The target was a LysR substrate-binding domain-containing protein from Streptosporangiaceae.

Target sequence: MPSFVTALGDRRFDLALAYLPFGDQAAWDVVDARADRVVQVLTSAYAAPDGPRPPLPDRPRLILGWHPTGRWHTPEEVSAAALELAFSGDDAVLGVTRPWGDRPA

Starting nanobody (VHH), numbered sequentially along the chain: QVKLQESGGGLVQPGGSLRLSCASSVPISTLSRVGWYRQAPGKQRELVAGINIFDNINYADSVKGRFTISRDDAKNTVFLQMNSLTTEDTAVYYCNARKLTLLRRDEYWGQGTQVTVSS

All structures here, and every gain, loss or lack of change in binding, came from computation rather than measurement.

## Design 1: L102→T

L102, in the nanobody's CDR3, only brushed the target's L15, L83 and F87. Swapping it for threonine was predicted to be very harmful. No reliable binding pose emerged, which such light contacts did not readily explain. The starting sequence remained the incumbent, the best design so far.

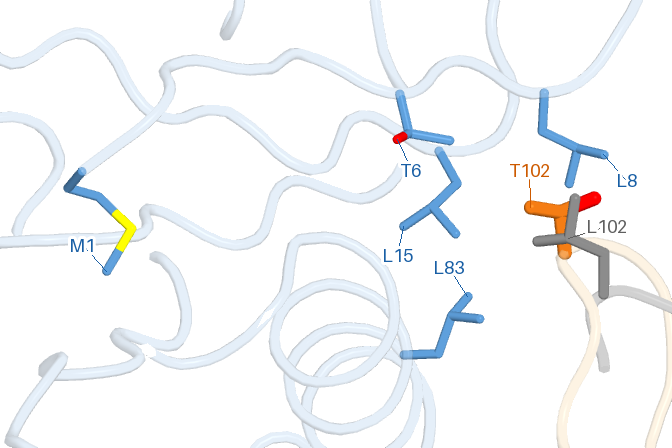
L102→T near target L8, L15 and L83, with the old side chain in gray, the new one in orange and target residues in blue. Each close-up shows one of several predicted models, with close polar atoms joined by dashes; the discussion ignores those that don't recur across predictions.

## Design 2: S32→V/F54→Y/D55→S/L100→I

In CDR1, S32 hydrogen-bonded to target E84. In CDR2, F54 lay against target L62, A81, E84, L85, A92 and L94, while D55 had no lasting contact. CDR3's L100 rested on target L83, E84 and F87.

Computed binding went down sharply, and the complex could not be modelled with confidence. Tyrosine's hydroxyl may have suited the largely nonpolar patch around F54 poorly, but no swap could be blamed individually.

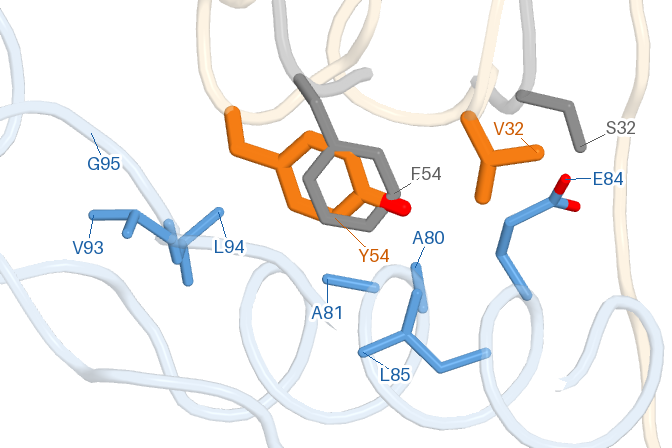
F54→Y and S32→V near target A80, A81, E84, L85 and L94.

## Design 3: F54→T

This design changed only binder F54, whose ring bridged a target helix (A81, E84, L85) and neighboring strands (L62, A92, L94). The swap was predicted to weaken binding greatly, leaving no trustworthy pose. A small, polar threonine probably could not cover that hydrophobic surface.

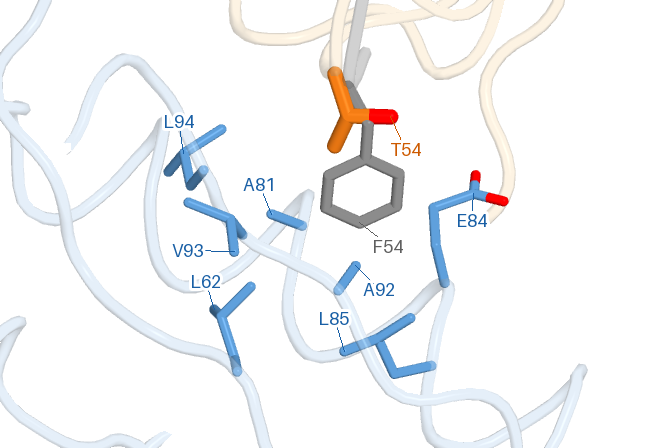
F54→T laid onto the earlier design's pose, with target L62, A81, L85, A92 and L94.

## Design 4: D55→L

Binder D55, next to F54 in CDR2, had no persistent partner on the target. Leucine there was predicted to be helpful, and this design became the incumbent. L55 grazed P68 in a target loop. The benefit may have come from that small nonpolar contact, or from removing a negative charge near an acidic target face.

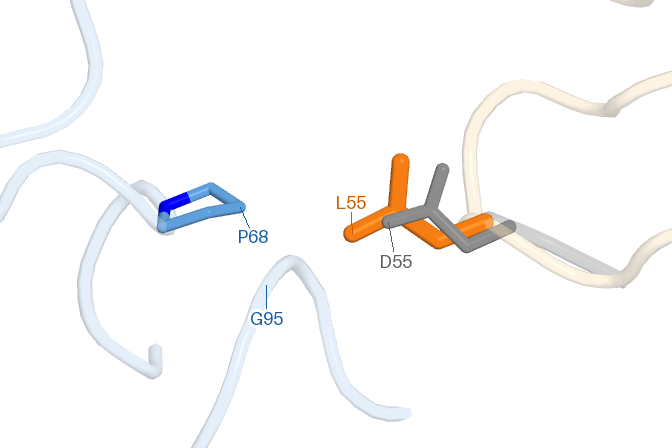
D55→L with target P68 and G95.

## Design 5: S32→I

Binder S32 in CDR1 had offered a hydrogen bond to E84 on the target helix. With isoleucine in its place, computed binding went down, so the incumbent stayed. I32 made only faint contact with target A80 and E84. In this background, that apparently did not make up for the lost polar interaction.

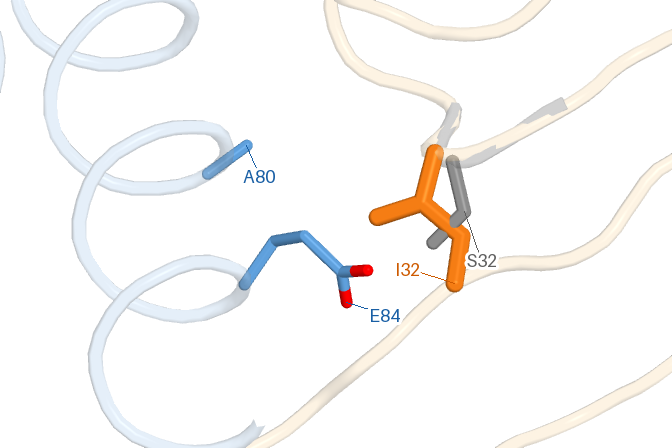
S32→I with target A80 and E84.

## Design 6: E107→D

E107, late in the binder's CDR3, made no regular contact with the target. Shortening it to aspartate was predicted to be harmless, with no real gain either. D107 likewise stayed clear of the target and kept the same charge, which probably explained the lack of effect. The swap was not retained.

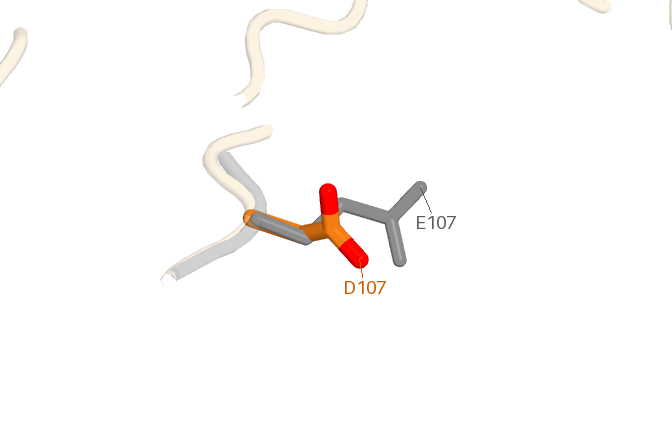
E107→D, with no target residue near enough to draw.

## Design 7: L100→A

In CDR3, L100 sat against L83, E84 and F87 of the target helix. Trimming it to alanine was predicted to strengthen binding, giving a new incumbent that carried L55 and A100.

A100 still touched target L83 and F87, but no longer E84. Meanwhile, binder R105 formed a salt bridge with E84 and settled against F87. The smaller side chain probably made room for the arginine, so a swap that removed bulk let another residue reach the target.

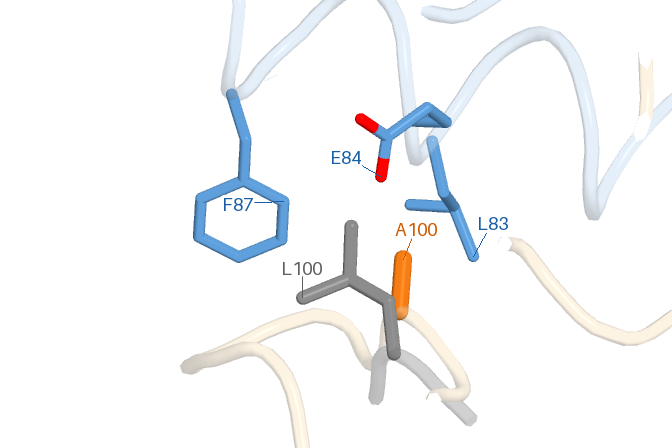
L100→A with target L83, E84 and F87.

## Design 8: F54→Y/A100→F/T101→E/L102→I

Binder F54 covered target A81, L85 and nearby strand residues. In CDR3, A100 contacted target L83 and F87, T101 skimmed the same pair, and L102 lightly touched both, along with L15 and R37.

Together, the swaps were predicted to be severely harmful, and no dependable pose was found. F100 might have crowded out binder R105, E101 might have been repelled by target E84, or Y54 might have fitted poorly. These possibilities could not be separated.

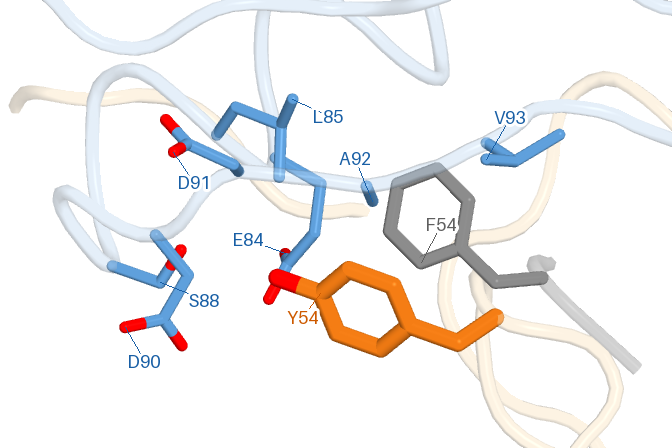
F54→Y placed on the earlier design's pose, near target E84, L85, S88 and A92.

## Design 9: I28→V/T30→I/S32→I/L102→T

In CDR1, I28 had no stable target contact, T30 lay against target E76 and E77, and S32 now touched E84 without its earlier hydrogen bond. CDR3's L102 brushed target L15, R37, L83 and F87.

Computed binding went up, and all four swaps passed into the new incumbent. Each new residue kept its predecessor's partners, with V28 still making none, so the contacts neither explained the gain nor singled out a swap.

Both S32→I and L102→T had been predicted to be harmful alone in earlier backgrounds. With binder R105 now pairing with target E84, serine may have become dispensable at position 32. Why threonine was now tolerated at 102 was unclear.

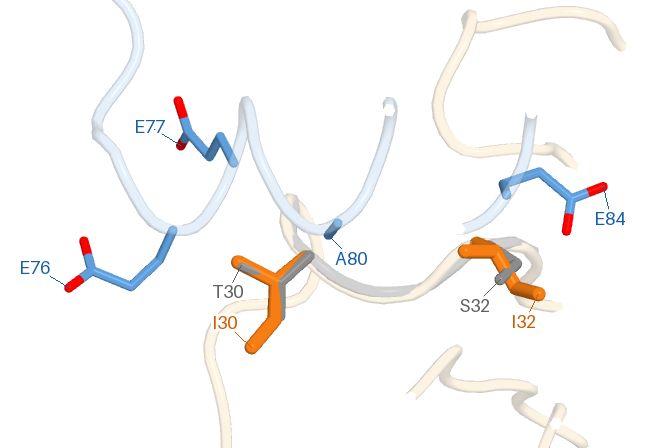
T30→I and S32→I with target E76, E77, A80 and E84.

## Design 10: T101→I

Binder T101 sat in CDR3 at the fringe of target L83 and F87. Isoleucine was predicted to weaken binding drastically, and the nanobody no longer had a convincing pose. The slight original contacts did not account for this, though threonine may have helped maintain the loop's shape.

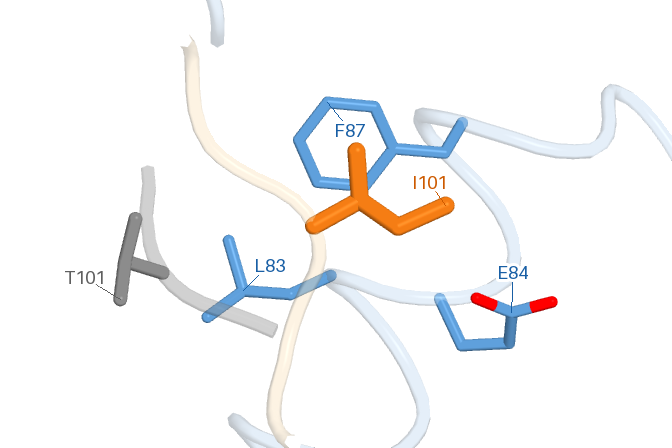
T101→I overlaid on the earlier design's pose, with target L83, E84 and F87.

## Design 11: S29→R

CDR1's S29 nestled against target E77 and hydrogen-bonded to it. With arginine there, computed binding went down steeply.

R29 did form a salt bridge with E77, but it also brought its positive charge close to target R71, and the binder's framework residue D73 lost its packing against target H67. Repulsion and disturbed packing probably outweighed the new ion pair.

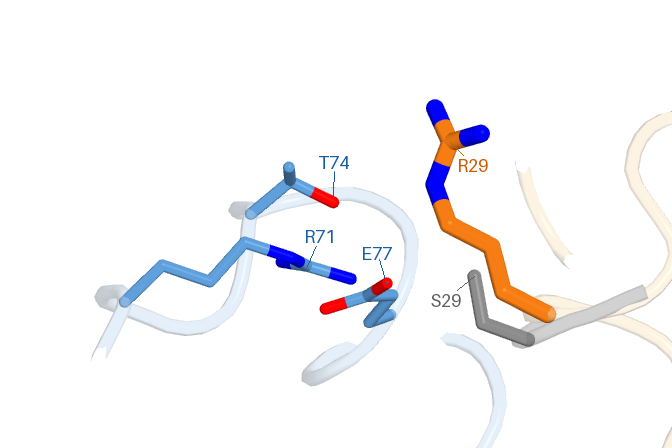
S29→R with target R71, T74 and E77.

## Design 12: R105→H

In CDR3, R105 made a salt bridge to target E84 and leaned on F87. Histidine was predicted to be harmful. H105 kept the F87 contact but offered E84 only a hydrogen bond. Since histidine is shorter and mostly uncharged at neutral pH, the loss of charge pairing was the likely cause.

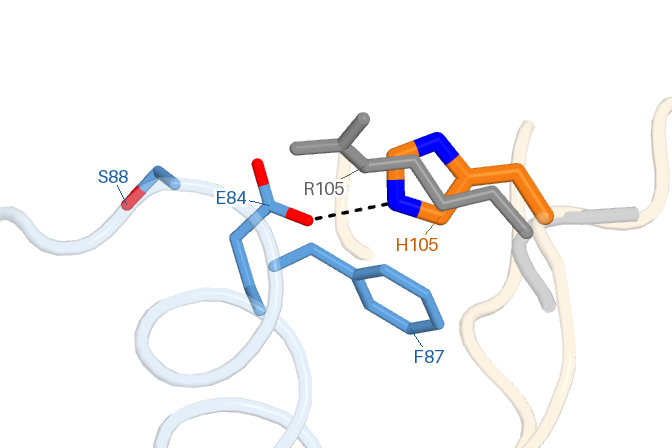
R105→H with target E84, F87 and S88.

## Design 13: S29→E/I30→W/I32→M/L55→M

In CDR1, S29 hydrogen-bonded to target E77, I30 rested on E76 and E77, and I32 on E84. CDR2's L55 lay against target P68.

The combination was predicted to weaken binding greatly and yielded no credible pose. E29 would have put a negative charge beside target E77, and W30 may have been too bulky, but neither was tested alone.

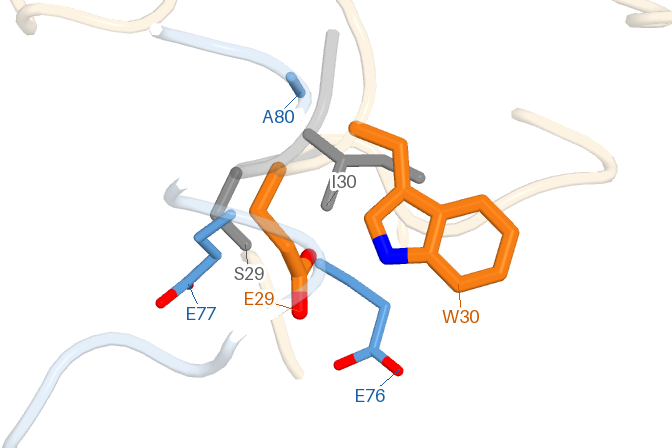
I30→W and S29→E with target E76, E77 and A80.

## Design 14: F54→L

In the incumbent, CDR2's F54 contacted target A81, L85, A92 and L94. Even with another hydrophobic residue there, computed binding went down by a wide margin.

L54 kept the strand residues A92 and L94 but lost the helix residues A81 and L85. Elsewhere, binder D73 traded packing on target H67 for a salt bridge with R71, and binder T102 gained a backbone hydrogen bond to target R37, without making up the loss. Leucine seemingly lacked the ring's reach across helix and strand.

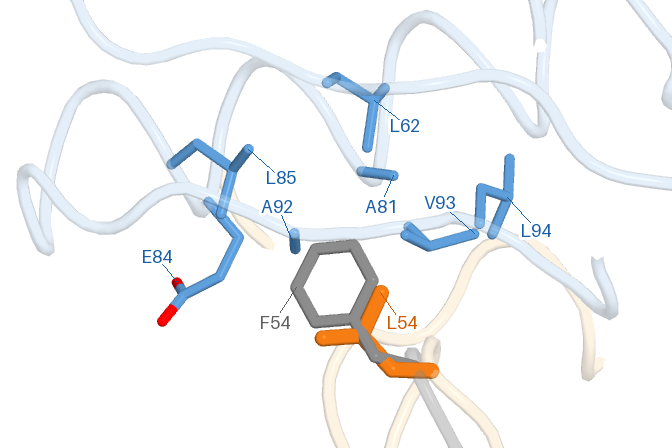
F54→L with target L62, A81, L85, A92 and L94.

## Design 15: I32→M

Binder I32 in CDR1 lay against target E84. Methionine was predicted to weaken binding, although M32 kept that contact and also reached target A80. The contacts did not explain the decline; one possibility was the cost of ordering a more flexible side chain.

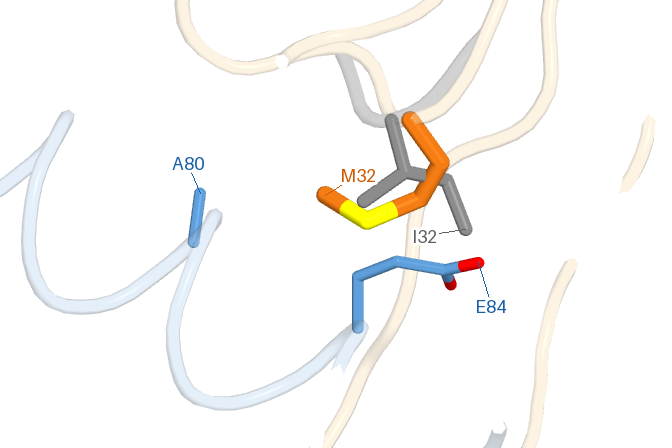
I32→M with target A80 and E84.

## Design 16: I53→V/L55→S/L103→F/R104→K

In CDR2, I53 sat on target A80 and A81, and L55 on P68. CDR3's L103 and R104 each just grazed target F87.

This set was predicted to be very harmful. V53 retained only A81, and S55 lost P68. F103 and K104 still skimmed F87, with F103 also brushing target D14. Thinner nonpolar packing in CDR2 was a plausible cause, although no swap was isolated.

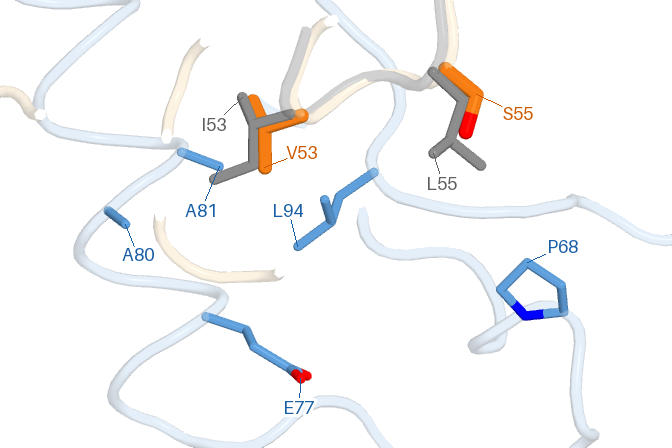
I53→V and L55→S near target P68, A80, A81 and L94.

## The final design and the target's preferences

Design 9 was the best overall, carrying I28→V/T30→I/S32→I/D55→L/L100→A/L102→T. It had a confidently modelled interface and was predicted to bind far more strongly than the starting nanobody.

Final sequence: QVKLQESGGGLVQPGGSLRLSCASSVPVSILIRVGWYRQAPGKQRELVAGINIFLNINYADSVKGRFTISRDDAKNTVFLQMNSLTTEDTAVYYCNARKATTLRRDEYWGQGTQVTVSS

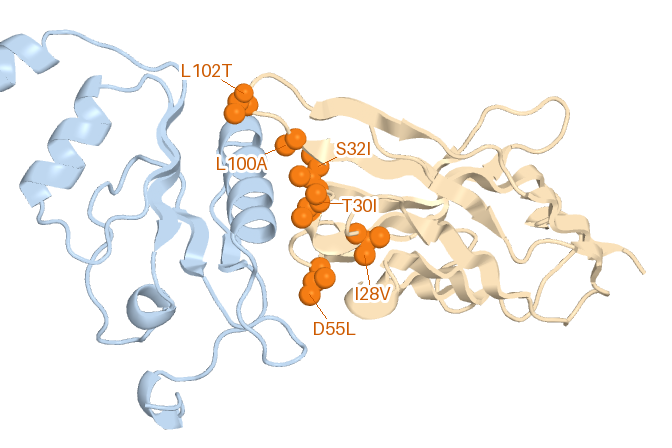
The whole final complex, with the target in pale blue, the binder in pale orange and side chains that differ from the start as orange spheres.

The predictions favored a binder that covered the target helix from E76 to F87 and the hydrophobic strand surface beside it. CDR2 supplied nonpolar packing: phenylalanine at 54 across target A81, L85, A92 and L94, leucine at 55 on P68, and, with less direct evidence, isoleucine at 53 on A80 and A81. In CDR3, a small residue at 100 and arginine at 105 suited target L83, E84 and F87.

In CDR1, the models favored a small hydrogen-bonding serine at 29 for target E77, while framework D73 engaged target H67. Isoleucines at 30 and 32 and threonine at 102 were supported only as part of a combination.

The predictions argued against replacing the binder's F54, putting arginine at 29 near target R71, giving up the charge at 105, or using methionine at 32. They also disfavored isoleucine in place of T101, a reminder that a residue with little target contact could still matter greatly.